Antibody Fv variants against the Veg protein of Lactobacillales

The starting design was an antibody Fv that sat along the N-terminal helix of the Veg protein from Lactobacillales, with its light chain also reaching the target's C-terminal tail. All structures and outcomes here were computationally predicted, and none was tested experimentally.

Target sequence: MASNIRAIKQVLDQYLGKTLKVTAELGRNRVRESNGVLCETYPSVFIIELGNESSIDRISYSYTDILTKEIVLSYEDEELSF

Starting design: VH: QVQLQESGPGLVKPSETLSLTCTVSGGSSISDNNYWGWIRQPPGKGLEWIGSIFVGEGAFYNPSLKSRVTISVDTSKNQFSLKMNSMTAADTAVYYCARLAEVPVSDDDPGSSYVFDYWGQGTLVTVSS VL: QSALTQPPSVSGAPGQRVAISCTGSSANIRRYSYFHWYQQLPRTAPKLLIYGKNKRPSGVPDRFSGSQSGTSASLVITGLQPEDEADYFCQSFDLRQIAYVFGTGTKVTVL

Predicted starting complex, target first:
Amino acid sequence: MASNIRAIKQVLDQYLGKTLKVTAELGRNRVRESNGVLCETYPSVFIIELGNESSIDRISYSYTDILTKEIVLSYEDEELSF
Amino acid sequence: QVQLQESGPGLVKPSETLSLTCTVSGGSSISDNNYWGWIRQPPGKGLEWIGSIFVGEGAFYNPSLKSRVTISVDTSKNQFSLKMNSMTAADTAVYYCARLAEVPVSDDDPGSSYVFDYWGQGTLVTVSS
Amino acid sequence: QSALTQPPSVSGAPGQRVAISCTGSSANIRRYSYFHWYQQLPRTAPKLLIYGKNKRPSGVPDRFSGSQSGTSASLVITGLQPEDEADYFCQSFDLRQIAYVFGTGTKVTVL
């Protein structure tokens, strides 16, 4: 199966500065949903700022996390596709 | 300077598969850090993006065409290709290959965008019953 | 069909200013990425004309300029020349459709 890392990066670059919903799989039918701003994209990872005006965490994700469905990204209630 | 040239049949029967090839030359390798894409233009009409590919990676397709389009690469010939299944009269168009390049949006903004900075001449494909 | 609407045609005399609008079909200002412009001379492939906020590739005269805000963009040609007679297309990325999109195109006629 061909890797889609560059396709994912190409698409995510369009969303720089936009707020995305991050849905993280926690296992055993549990998920965590957070809203964060896509701040930076790098060749193998991207950075989301999660939180609100009083507390912001910068989280690094790999594009592989999207390929394995460990995270799912959505923009304005539409799941991103690659 | 990058040069692109489309090749393939100019006539396709309805329901058949279009197969086009783009040859990259002018000192550039298709394996360079760039994306390569296909765009079409029905006669007298606007442009429609079909898809793009980075060498060694999967392609990114227009969702409206994804079910019937495949883009692939042959690095030994410095070429990339388009296959489009189930052609109809609505698919009659000039087909362009192009380089899709990452560019800065301003001098002092780290954000990037993607543009089609070099294009082939285009090849007319007619779908005729 | 394209989601970016342009006037079908505009015209001007040599030396005049013309402007071409490019407007998204949605009022949502978060629908589109940045806008770029292409020139297509008769019987030729499109050529990148303006990219990003107002950057010109090498060889594009400074009489071409672009601006953009929200869901719309504008291409301005000052000092209109006969060789500017062409079709002009905007291009963006539709963040909802997840696809590159082109405008409907504008024919510029030099009188």

Residues were numbered sequentially along each chain, without an antibody numbering scheme. Heavy-chain Asn33, Tyr35 and Phe54 gathered around target Arg6, while heavy-chain Glu57 hydrogen-bonded to the backbone of target Ile5 and Arg6. Further along the helix, heavy-chain Glu102 formed a salt bridge with target Lys9, and heavy-chain Tyr114 and light-chain Tyr100 met target Gln10. Light-chain Phe93 and Leu95 covered target Gln14 and Tyr15, and light-chain Asn28, Arg30 and Ile98 held the tail.

Step 1 introduced heavy-chain p.Tyr114Lys in CDR-H3, and the variant underperformed the starting design in silico by a wide margin. The tyrosine had rested against target Gln10 and Asp13 and hydrogen-bonded to Asp13. With lysine, no reliable binding arrangement emerged. Although lysine could in principle pair with aspartate, a flexible charged chain apparently could not replace the ring and its hydroxyl.

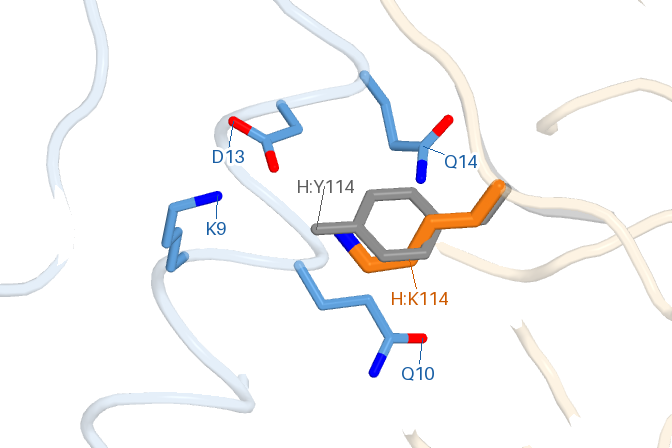
Heavy-chain p.Tyr114Lys overlaid on the earlier pose, with the old side chain gray, the new one orange, and target Lys9, Gln10, Asp13 and Gln14 blue. Only one of the repeated predictions is pictured each time, with dashes for its possible hydrogen bonds; the description keeps to bonds found in a majority of the models.

In step 2, heavy-chain p.Ser112Leu, also in CDR-H3, underperformed the starting design. Serine had only grazed target Asp13 and Leu16. The variant bound in a different pose, with leucine against target Asn4, Ile5 and Leu67 and its backbone hydrogen-bonded to target Thr64. The added hydrophobic surface may have favored a competing placement.

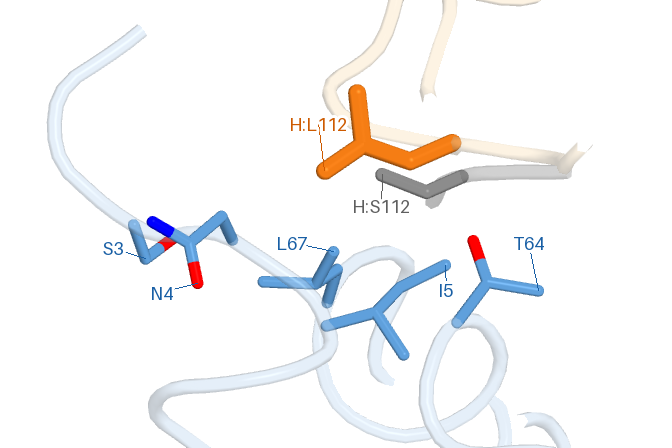
Heavy-chain p.Ser112Leu near target Asn4, Ile5, Thr64 and Leu67, with the old binder overlaid on the new pose.

Step 3 combined heavy-chain p.Glu57Trp in CDR-H2 with light-chain p.Phe93Leu in CDR-L3 and underperformed severely. The glutamate had bonded to the backbone at the start of the target helix, and the phenylalanine had lain against target Gln14 and Tyr15. The variant could not be placed with confidence, and either mutation could have been responsible.

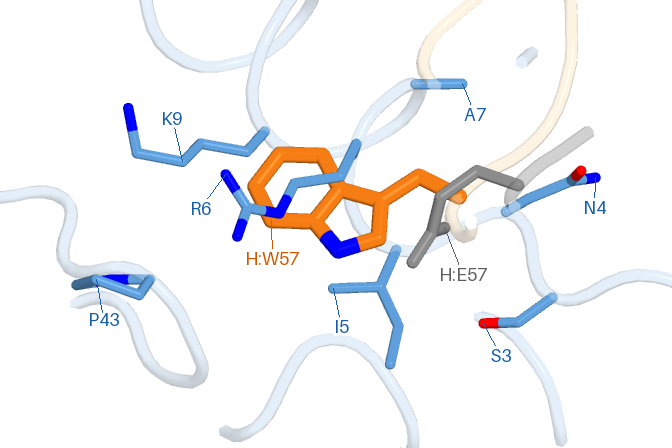
Heavy-chain p.Glu57Trp overlaid on the earlier pose, near target Ser3, Ile5, Arg6 and Pro43.

Light-chain p.Ile98Leu in CDR-L3, step 4, underperformed the starting design in silico. Both side chains touched target Leu80, and light-chain Arg30 even gained packing against target Glu76. The contacts did not explain why moving a side-chain branch was unfavorable.

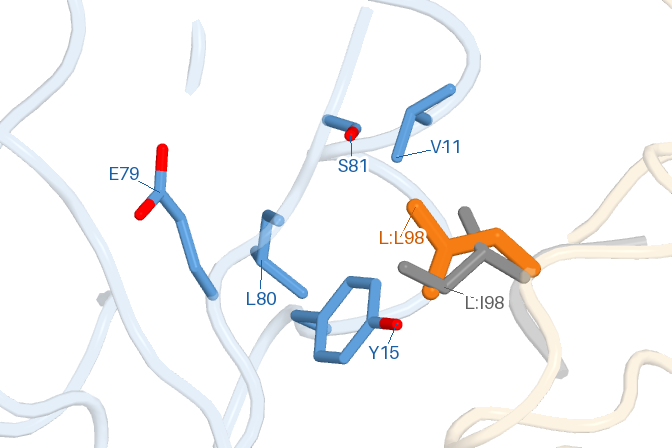
Light-chain p.Ile98Leu beside target Val11, Tyr15 and Leu80.

Step 5 paired heavy-chain p.Asp109Glu in CDR-H3 with light-chain p.Gln97Lys in CDR-L3, and it outperformed the starting design in silico. Neither position held a consistent target contact before or after, so direct interactions offered no explanation. The longer acid or the added positive charge might have altered loop shape or overall electrostatics. Both mutations were carried forward in the current lead.

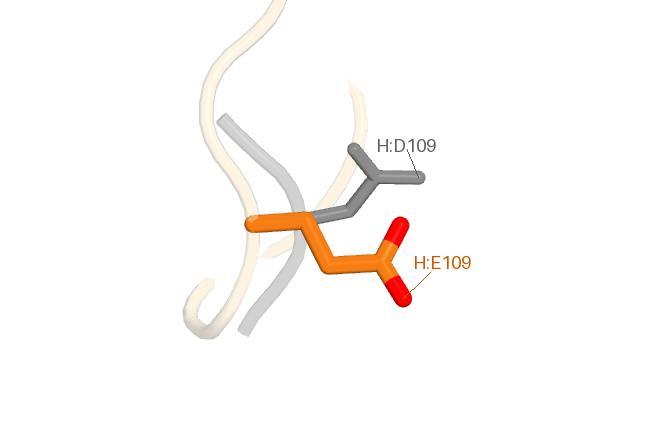
Heavy-chain p.Asp109Glu, with no target residue near enough to be drawn.

With light-chain p.Arg30Gly in CDR-L1, step 6 roughly matched the current lead and was not kept. Arginine had made a salt bridge with target Glu76 and a backbone hydrogen bond to target Tyr75, whereas glycine merely brushed target Lys18. Hydrogen bonds from light-chain Asn28 and Tyr100 to target Glu76 and Gln14, respectively, also disappeared. New contacts from heavy-chain Phe60, Pro110 and Ser112 may have compensated, and the salt bridge appeared dispensable.

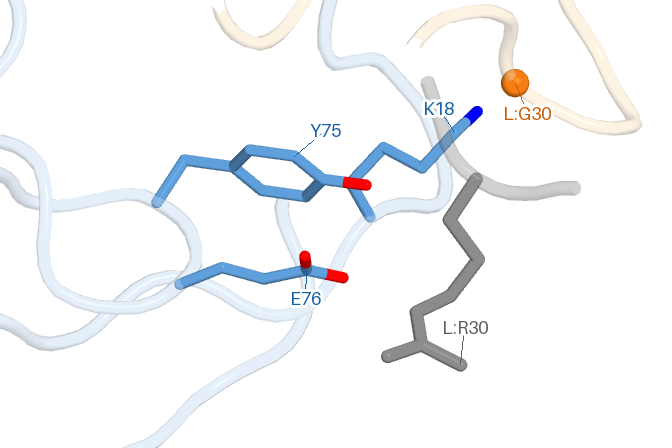
Light-chain p.Arg30Gly beside target Lys18, Tyr75 and Glu76.

Heavy-chain p.Tyr114Phe and light-chain p.Ile98Val came together in step 7, which greatly underperformed the current lead. Phenylalanine still lay against target Gln10 and Asp13 but had no hydroxyl to bond to the aspartate. Valine touched target Val11 instead of Leu80. The salt bridge from heavy-chain Glu102 to target Lys9 was lost, as was contact between heavy-chain Phe60 and target Phe82. The missing hydroxyl was a plausible cause, though it was not isolated.

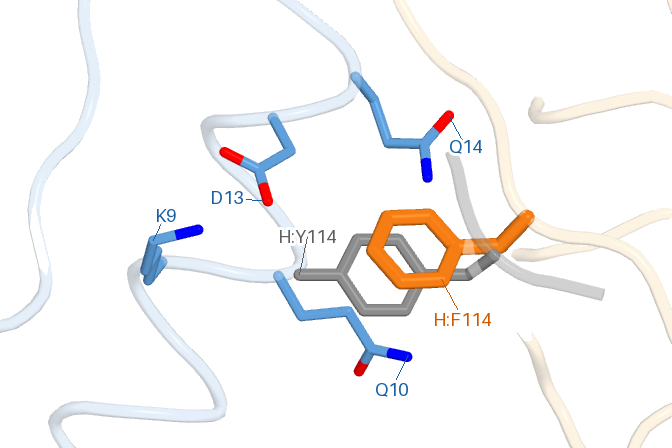
Heavy-chain p.Tyr114Phe beside target Lys9, Gln10, Asp13 and Gln14.

Step 8, heavy-chain p.Glu57Asn with light-chain p.Ile98Leu, underperformed heavily in silico. In the current lead, the glutamate had hydrogen-bonded to the backbone of target Ile5, Arg6 and Ala7, and the isoleucine had touched target Leu80. The variant had no dependable pose. A carboxylate suits the exposed amide groups at the start of a helix, so neutral, shorter asparagine may have fitted poorly, but the light-chain mutation had already been unfavorable alone.

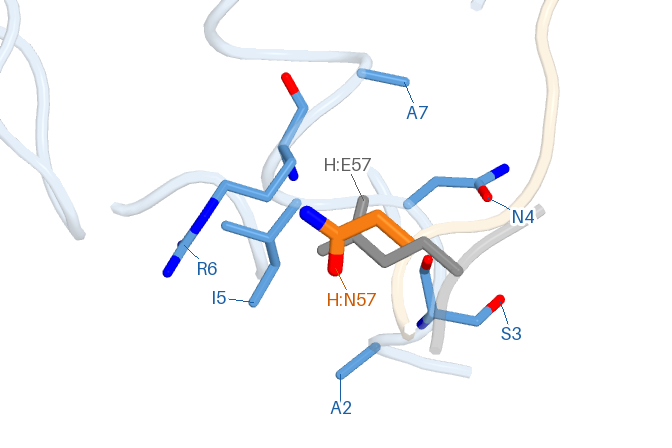
Heavy-chain p.Glu57Asn overlaid on the earlier pose, near target Ala2 through Ala7.

Step 9 made the single CDR-L3 mutation light-chain p.Tyr100Asn, which underperformed the current lead by a large margin. Tyrosine had leaned on target Gln10 and hydrogen-bonded to both Gln10 and Gln14. With asparagine, the placement of the Fv became uncertain. Asparagine can also form hydrogen bonds, so the loss probably reflected its shorter reach and smaller packing surface.

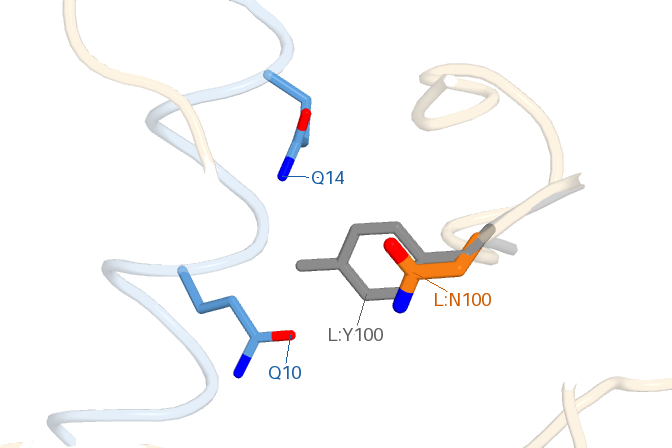
Light-chain p.Tyr100Asn overlaid on the earlier pose, near target Gln10 and Gln14.

In step 10, heavy-chain p.Glu57Leu and light-chain p.Leu95Glu together underperformed badly. The original glutamate had capped the target helix, while the CDR-L3 leucine had nestled against target Gln14, Tyr15 and Tyr75. No convincing complex was predicted for the variant. It put a nonpolar group where backbone amides needed a partner and a charge against aromatic surface, and either mismatch could have mattered.

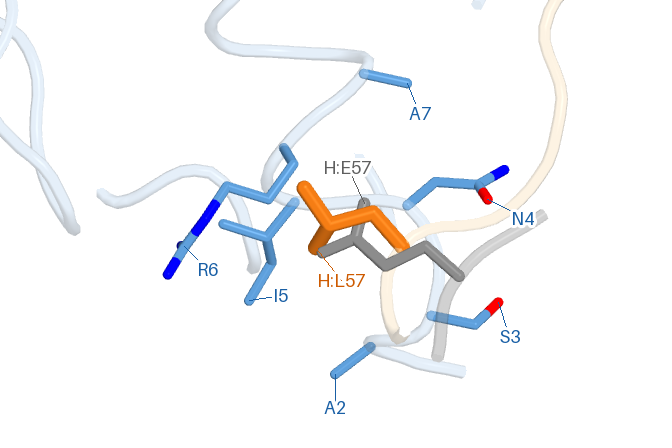
Heavy-chain p.Glu57Leu overlaid on the earlier pose, near target Ala2 through Ala7.

The light-chain pair p.Arg30Lys and p.Tyr100Arg, step 11, strongly underperformed in silico. The original residues had engaged target Tyr75 and Glu76, and target Gln10 and Gln14, respectively. The variant gave no trustworthy pose to compare. Since light-chain position 30 had tolerated even glycine, losing the ring at position 100 seemed the likelier cause, although the pair did not establish it.

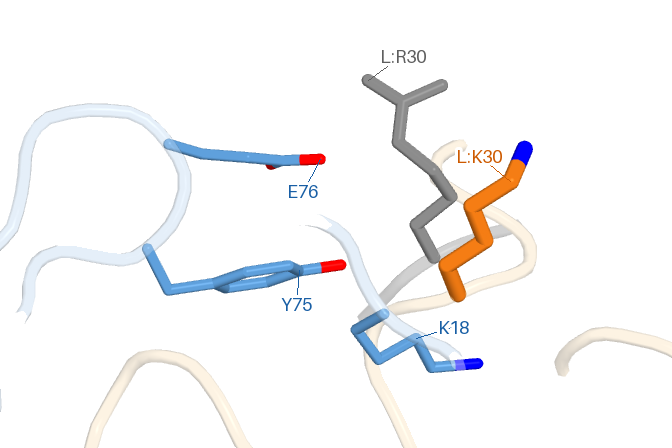
Light-chain p.Arg30Lys overlaid on the earlier pose, near target Lys18, Tyr75 and Glu76.

Step 12 brought heavy-chain p.Ser52Asn and p.Phe60Leu into CDR-H2 and outperformed the current lead in silico. Serine had scarcely reached target Gln10, whereas the longer asparagine hydrogen-bonded to it. Leucine preserved the packing that phenylalanine had made against target Val11 and Phe82, suggesting that this nonpolar patch did not need an aromatic partner. The new bond may have helped, but neither mutation was tried alone. Both joined the current lead.

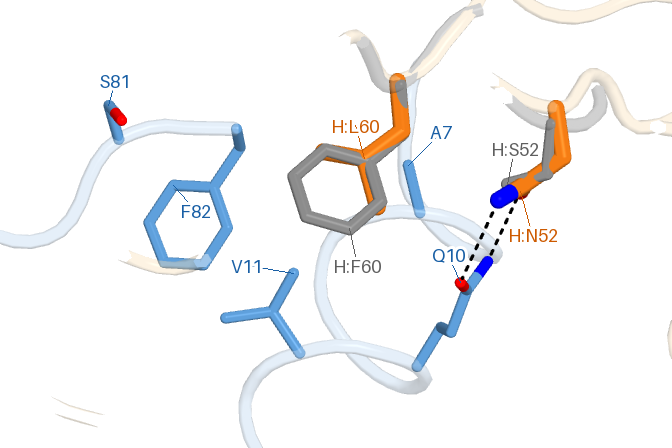
Heavy-chain p.Ser52Asn and p.Phe60Leu beside target Ala7, Gln10, Val11 and Phe82.

Light-chain p.Leu95Phe and p.Tyr100Leu, combined in step 13, underperformed the current lead. Phenylalanine kept the packing against target Gln14, Tyr15 and Tyr75 and added Lys18, but the backbone hydrogen bond to Tyr15 vanished. The new leucine only skimmed target Gln10 and Gln14. Elsewhere, heavy-chain Gly58, Leu60 and Pro110 gained contacts, while heavy-chain Glu57 and light-chain Arg30 lost hydrogen bonds to target Ala7 and Tyr75, respectively. The gains apparently did not offset the lost polar interactions.

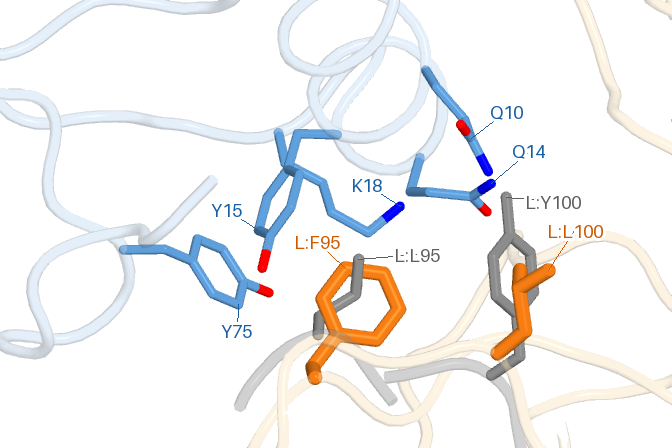
Light-chain p.Leu95Phe and p.Tyr100Leu beside target Gln10, Gln14, Tyr15, Lys18 and Tyr75.

Step 14 joined heavy-chain p.Leu100Arg in CDR-H3 to light-chain p.Arg30Ser and underperformed by a wide margin. The leucine had lightly touched target Gln10, and light-chain Arg30 by then had only its backbone bond to target Tyr75. The variant could not be positioned reliably. A long charged side chain near the center of the interface may have been disruptive, but these sparse contacts did not settle the cause.

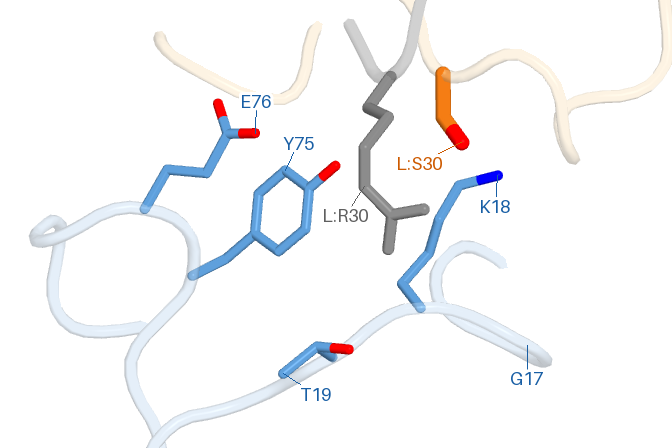
Light-chain p.Arg30Ser overlaid on the earlier pose, near target Lys18, Tyr75 and Glu76.

In step 15, light-chain p.Tyr100Trp outperformed the current lead in silico and was carried forward. Tryptophan kept a hydrogen bond to target Gln10 and lay against target Gln14, to which tyrosine had hydrogen-bonded. Heavy-chain Gly58 gained a backbone-to-backbone bond with target Ser3, and heavy-chain Leu60 added packing against target Ala7 and Gln10. Heavy-chain Glu57 gave up packing on target Asn4 and Ile5 and its bond to Ala7. An aromatic ring bearing a hydrogen-bond donor seemed to suit this site, since tyrosine and tryptophan offer both features while asparagine, arginine and leucine do not.

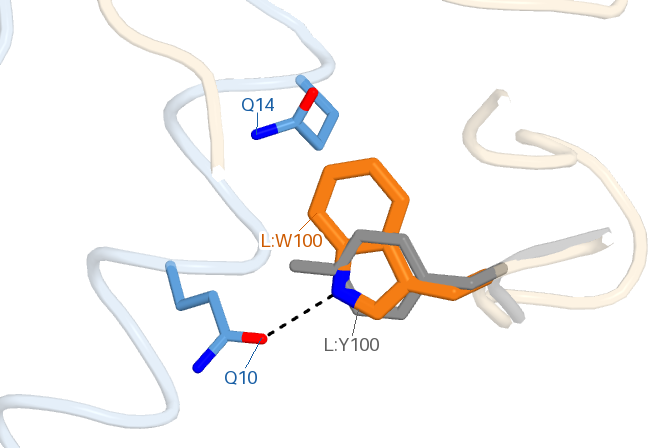
Light-chain p.Tyr100Trp beside target Gln10 and Gln14.

Heavy-chain p.Asn52Thr with light-chain p.Ser33Asn, step 16, greatly underperformed the current lead. Heavy-chain Asn52 had by then only marginal contact with target Gln10, as did its replacement. In CDR-L1, serine had both hydrogen-bonded to and rested against target Gln14, whereas asparagine bonded to that residue's backbone without the packing. A poorer fit around target Gln14 was possible, but the modest contact changes did not fully explain so large a drop.

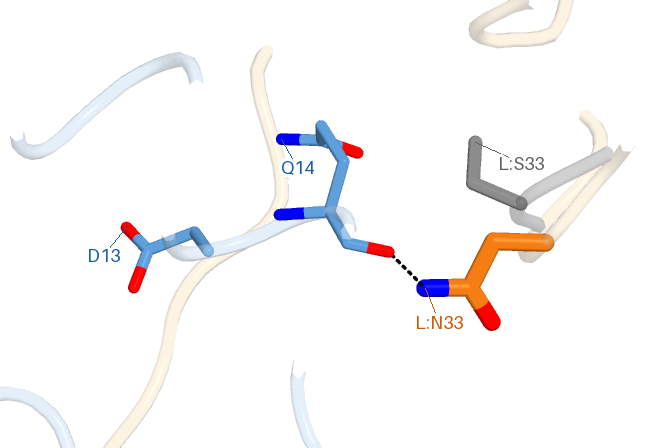
Light-chain p.Ser33Asn beside target Asp13 and Gln14.

The best design overall came from step 15. It carried heavy-chain p.Ser52Asn, p.Phe60Leu and p.Asp109Glu with light-chain p.Gln97Lys and p.Tyr100Trp. It far outperformed the starting design in silico, and its interface was predicted with confidence.

Final design: VH: QVQLQESGPGLVKPSETLSLTCTVSGGSSISDNNYWGWIRQPPGKGLEWIGNIFVGEGALYNPSLKSRVTISVDTSKNQFSLKMNSMTAADTAVYYCARLAEVPVSDDEPGSSYVFDYWGQGTLVTVSS VL: QSALTQPPSVSGAPGQRVAISCTGSSANIRRYSYFHWYQQLPRTAPKLLIYGKNKRPSGVPDRFSGSQSGTSASLVITGLQPEDEADYFCQSFDLRKIAWVFGTGTKVTVL

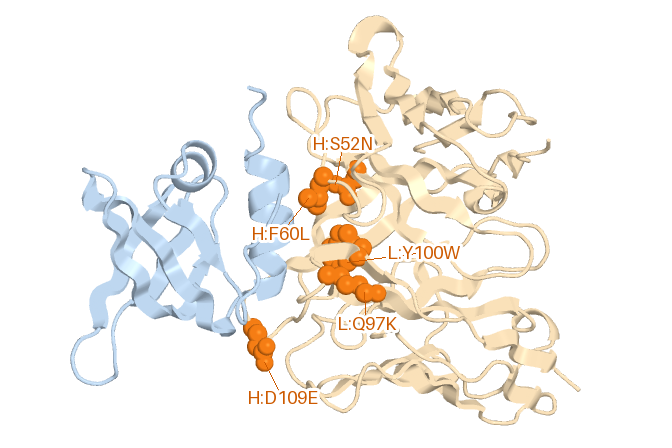
The whole final complex, with the target pale blue, the binder pale orange and the side chains that differ from the start as orange spheres.

Taken together, the predictions favored a binder that capped the start of the target helix and surrounded target Gln10, Asp13 and Gln14 with aromatic hydrogen-bond donors. The clearest preferences were for tyrosine at heavy-chain 114 and for tryptophan, ahead of tyrosine, at light-chain 100. Paired mutations gave weaker support for glutamate at heavy-chain 57 as the cap, a small serine at light-chain 33, and nonpolar light-chain Phe93 and Leu95 over target Tyr15. Isoleucine was favored at light-chain 98 against target Leu80, as was the combination of heavy-chain Asn52 and Leu60 near target Gln10 and Val11. Heavy-chain Tyr35 and Phe54 on target Arg6, and heavy-chain Glu102 on target Lys9, remained in the final interface but were never varied.

The predictions disfavored removing the central aromatic rings or adding a hydrophobic side chain at heavy-chain 112. Less certainly, they disfavored charges in place of the leucines at light-chain 95 and heavy-chain 100. They left the most room for change at the periphery, at light-chain 30 and 97 and heavy-chain 109.